Target, a GHMP kinase C-terminal domain-containing protein from Chloroflexota: MTLVIGDTGIASPTSVTVGDVRRGWQAEPQRYETIFDAVGRIVYAARDAVQSGDVAALGRLMDENHALLHEMGVSSVELDRLCAAARQAGALGAKLSGGGRGGNMIALAREAEVESVEQALTAAGARRVVTTVVEPKQN

Starting design, an 85-residue minibinder: DEEDEEFEEDMAEVLEELDEEEQPPFRAMMKVFSKASKSKDPEEVIELAEKYFKENKIEKPKFNFGFIALMLDNLFFISLAFFDQ

The site spanned target helices carrying Val18, Arg22, Phe36 and Val43 through Gln51, strand residues including Lys95 and Ile106, and a glycine-rich loop around Gly98. The binder met it mainly through helices 3 and 4. Nothing was measured in a lab: all structures were predicted, and each effect was judged from the computed interface. Each variant was built on the best design so far, called the reference.

D10E/E17N/A81V was computed to be unfavorable. In the binder, Asp10 had rested on target Ser15, Glu17 had grazed Arg22, and Ala81 had sat at the edge of Leu3, Ile5 and Thr132. The variant could not be placed reliably, so whether the bulkier valine crowded those strands stayed unknown.

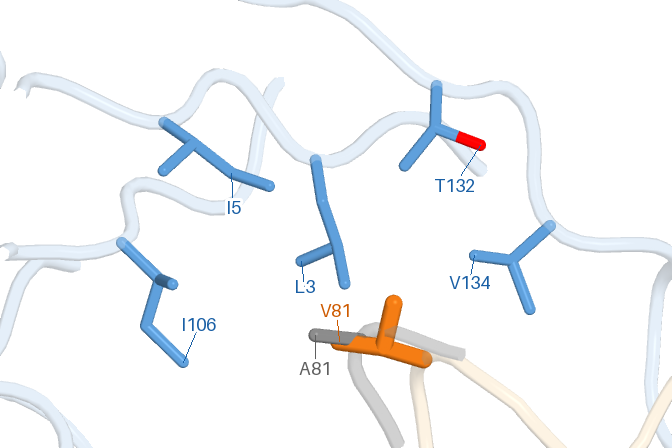
A81V beside target Leu3, Ile5 and Thr132, with the old side chain gray, the new one orange and target residues blue. Throughout, dashed lines are the polar contacts of just the one model drawn; only those that persist from model to model count as bonds in the text.

E2Y/D41A/L80I also came out unfavorable, with no dependable binding mode. Binder Glu2 had lacked a stable partner, but Asp41 had paired with target Lys137 and Leu80 had touched Val50. Losing the charge or branching the side chain nearer the helix backbone may have hurt.

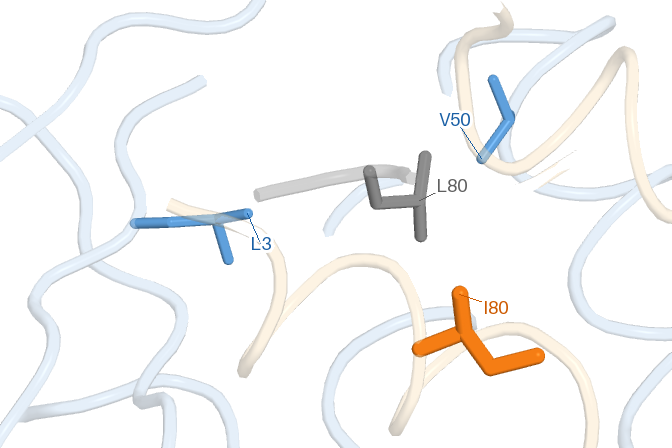
L80I near target Leu3 and Val50, with the variant overlaid on the reference pose.

For S34F/D73A/F76V, the computed effect was unfavorable. Binder Ser34 had been off the interface, whereas Asp73 had hydrogen-bonded to target Asn65 and formed a salt bridge with Lys95, and Phe76 had covered Val43, Ala46 and Arg47. Alanine can make neither polar bond and valine covers less surface, which may explain why the placement became uncertain.

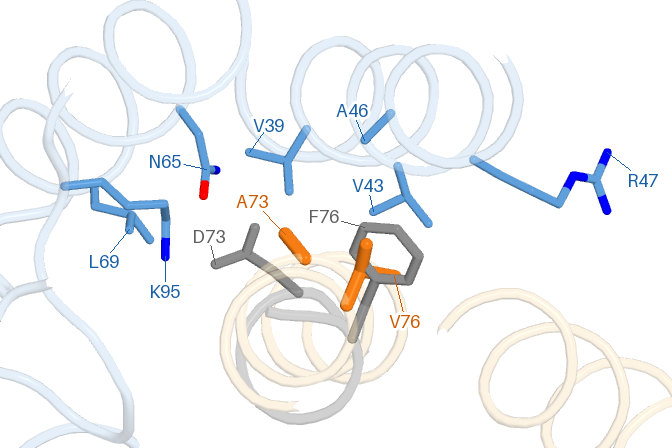
D73A/F76V with target Val43, Ala46, Arg47, Asn65 and Lys95.

E3L/D10E/D41M was computed to be unfavorable and gave no trustworthy complex. Binder Glu3 had made no lasting contact. The other swaps again lengthened the side chain facing target Ser15 and removed the acid facing Lys137, without separating the two effects.

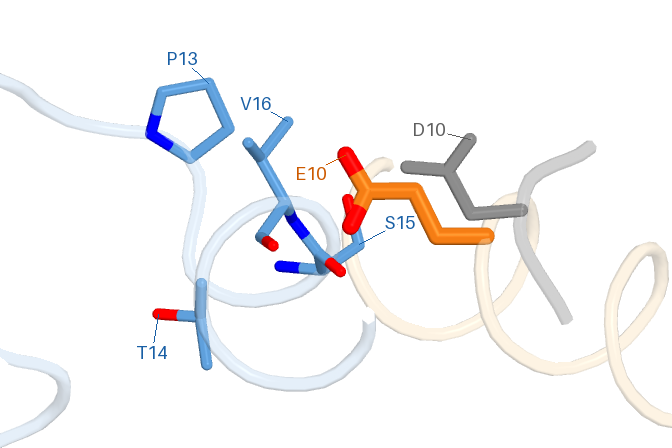
D10E near target Thr14 and Ser15, with the variant overlaid on the reference pose.

F33Y/A69N/F83Y was computed to be favorable and became the reference. In helix 4, Ala69 had only brushed target Phe36 and Val39; Asn69 hydrogen-bonded to the Phe36 backbone and lay against Gly40. An amide suits the backbone that a glycine leaves accessible, making this a plausible but unisolated source of the gain. Binder Phe63 also reached Val21. Position 33 stayed off the interface, and Tyr83 gave up the contacts Phe83 had made with Val134 and Lys137.

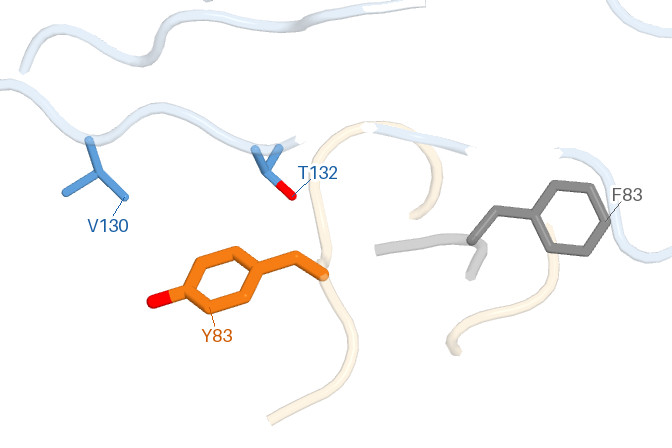
F83Y with target Val130 and Thr132, the earlier binder overlaid on the variant's pose.

V14S/E43Y/N74S was strongly unfavorable in the computation, leaving the binding mode unresolved. Binder Val14 had lain against target Ser15 and Val18, Glu43 had bonded to Arg47 and Gln51, and Asn74 had hydrogen-bonded to Lys95. The swaps took away nonpolar surface, a charge and side-chain reach together.

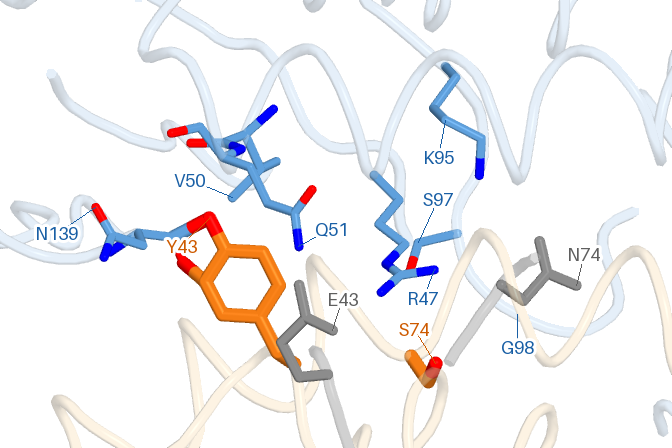
E43Y/N74S with target Arg47, Gln51, Lys95 and Gly98.

E3F/E22L/E43W was likewise computed to be strongly unfavorable, with no reliable placement. Binder Glu3 had no steady partner, but Glu22 and Glu43 had formed salt bridges with target Arg22 and Arg47. Hydrophobic replacements probably left those arginines poorly compensated.

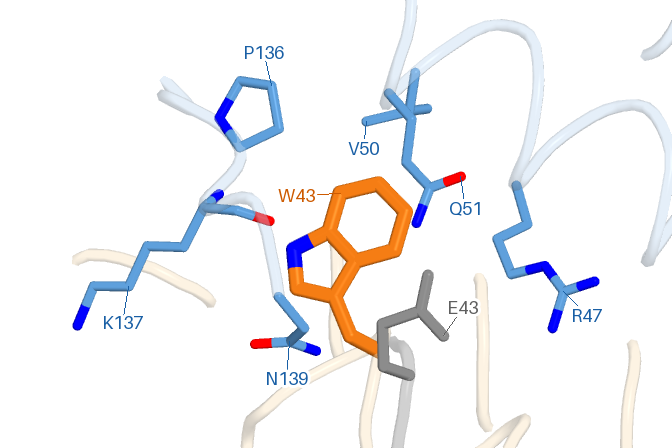
E43W with target Arg47, Val50 and Gln51.

The computed effect of E43V/L70V/F76V was unfavorable. Binder Val43 touched target Gln51 but lost the bonds glutamate had made, and Val76 no longer reached Val43, Ala46 or Arg47 on the target, suggesting it was too short. Val70 kept leucine's contact with Met72. Binder Glu50 traded its hydrogen bond to Tyr44 for a salt bridge with Arg47, and Asp19 paired with Arg22, but these evidently did not cover the losses.

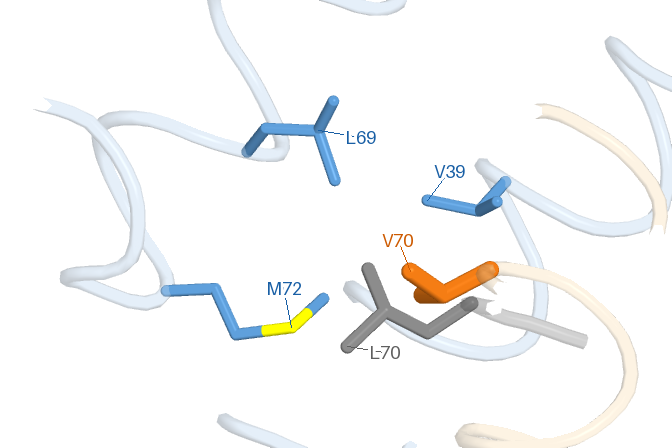
L70V with target Val39, Leu69 and Met72.

E22L/F63M/F77V was computed to be very unfavorable and could not be positioned with confidence. Besides removing the acid opposite target Arg22, it replaced two binder rings. Phe63 had spread across Val18, Val21, Arg22 and Trp25, and Phe77 had filled a pocket lined by Ala46, Leu58, Met62, Lys95 and Ile106. Valine would probably leave much of that pocket empty.

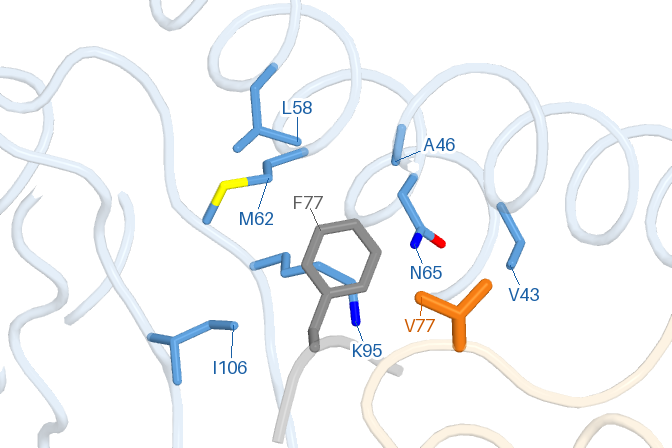
F77V among target Ala46, Leu58, Met62, Lys95 and Ile106, overlaid on the reference pose.

I46L/F63N/F67Y had a large unfavorable computed effect, again without a credible pose. Binder Ile46 had leaned on target Val43, Tyr44 and Arg47, while Phe63 and Phe67 had both touched Val18. An amide and a hydroxyl may have been too polar for that largely hydrophobic patch.

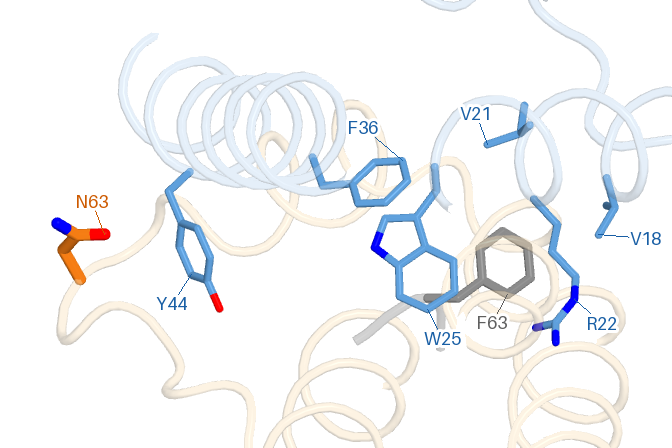
F63N near target Val18, Val21, Arg22 and Trp25, overlaid on the reference pose.

N74H/F77R/L80M was computed to be unfavorable. The binder shifted: His74 lost asparagine's contacts with target Lys95 and Gly98, Arg77 only skimmed Leu3 and Ser97, and Met80 left Val50 while staying by the target's N-terminus. Burying arginine beside Lys95 would be costly, which may explain the vacated pocket. New contacts appeared, including binder Phe65 on Phe36, but others with Val18, Val21 and Arg47 were lost.

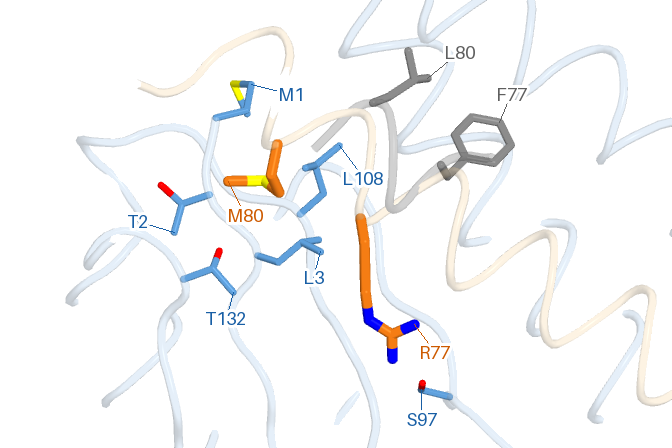
L80M/F77R with target Met1, Thr2, Leu3 and Ser97, the earlier binder overlaid on the variant's pose.

D10I/F77I/Y83N came out strongly unfavorable, and its placement was uncertain. In the reference, binder Asp10 had hydrogen-bonded to the backbone of target Thr14 and Ser15 and to the serine side chain, which isoleucine's side chain cannot do. Ile77 stayed hydrophobic but lacked the ring's size and shape. Tyr83 had no stable contact to lose.

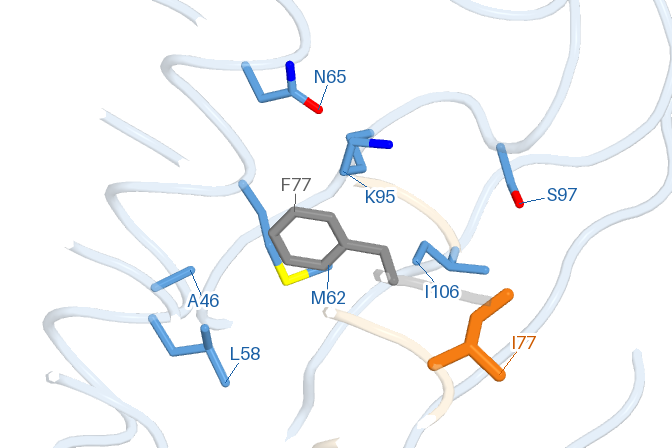
F77I among target Ala46, Leu58, Met62, Lys95 and Ile106.

E13D/E50D/G66S was computed to be highly unfavorable, with no settled pose. Binder Glu50 had hydrogen-bonded to target Tyr44, and aspartate may have fallen short. Glu13 and Gly66 had only grazed Ser15 and Phe36, respectively, so the contacts did not fully explain so large an effect.

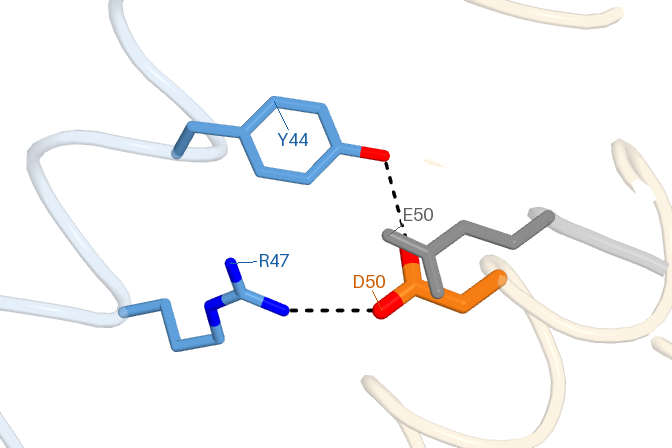
E50D with target Tyr44 and Arg47.

L18K/F77Y/F82L was also strongly unfavorable by computation and yielded no reliable complex. Binder Leu18 had rested on target Arg22, where lysine would bring like charges together. Tyr77 kept the ring but added a hydroxyl that the mostly nonpolar pocket may not have accommodated. Phe82 had made no steady contact.

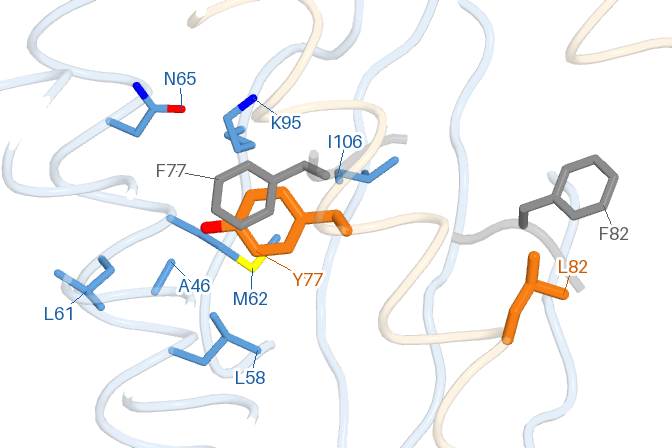
F77Y/F82L with target Ala46, Leu58, Met62, Lys95 and Ile106.

F67M/N74E/D84N was computed to be strongly favorable and became the reference, keeping the three earlier accepted swaps. Where binder Phe67 had touched only target Val18, the flexible Met67 also reached Val21 and Phe36. Glu74 gave up asparagine's hydrogen bond to Lys95, stayed against Gly98 and bonded to the Gly100 backbone; glycine-rich loops often offer amide groups that suit an anion. Asn84 bonded to the Glu135 backbone, where Asp84 had lacked a partner. Binder Met11 gained Ser15 and Phe65 gained Phe36 and Asp37, while Phe63 lost Val21. No single swap could be credited.

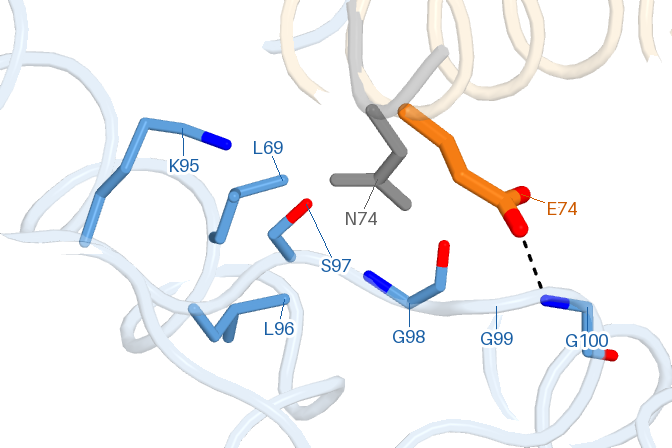
N74E beside target Lys95, Gly98, Gly99 and Gly100.

M11F/A81I/Y83W was computed to be unfavorable. Binder Phe11 touched target Val18 instead of Thr14 and Ser15. Ile81 reached Ile5 and Ile106 but lost Ala81's backbone hydrogen bond to Thr132, and Trp83 exchanged Lys137 for Val50, Val134 and Pro136. Binder Phe63 regained Val21, but Asp10 lost its bond to the Thr14 backbone, Phe65 left Phe36, and Leu80 left Leu3. The added bulk appeared to displace useful contacts.

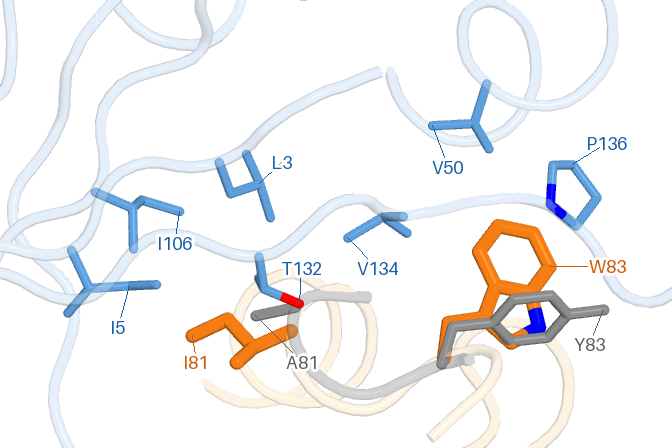
A81I/Y83W with target Ile5, Val50, Ile106, Val134 and Pro136.

The best design carried F33Y/F67M/A69N/N74E/F83Y/D84N. Its predicted interface was confident and far better than that of the start.

Final design: DEEDEEFEEDMAEVLEELDEEEQPPFRAMMKVYSKASKSKDPEEVIELAEKYFKENKIEKPKFNFGMINLMLDELFFISLAFYNQ

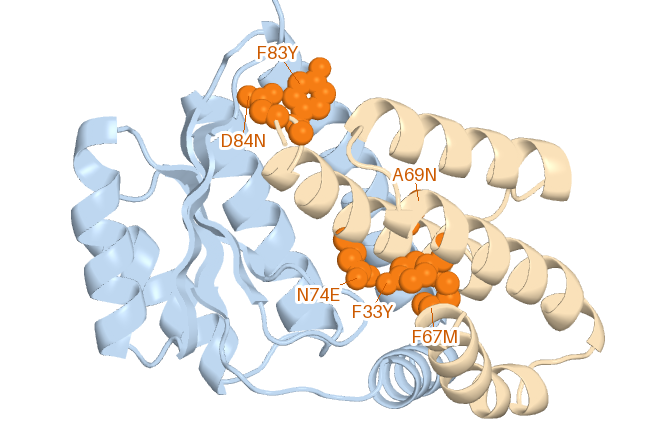
The whole final complex, with the target pale blue, the binder pale orange and side chains that differ from the start as orange spheres.

The predictions favored a hydrophobic face on binder helix 4, although every swap was tested in combination and single-position preferences remain inferences. Phe77 sat in the pocket by target Met62 and Ile106, Phe76 over Val43 and Ala46, Phe63 against Arg22 and Trp25, and Met67 across Val18, Val21 and Phe36. Among these, the models favored polar groups able to reach a partner: binder Asp73 to Lys95 and Asn65, and Asn69, Glu74 and Asn84 to target backbone. Outside that helix, they favored binder Asp10 at Thr14 and Ser15, Glu22 and Glu43 opposite Arg22 and Arg47, and Glu50 at Tyr44.

They disfavored variants that replaced Phe77 or Phe63, shrank Phe76, removed those acids or changed their length, or put larger branched residues at position 81. Extra hydrophobic contact was not predicted to help when it came at the cost of established hydrogen bonds and packing.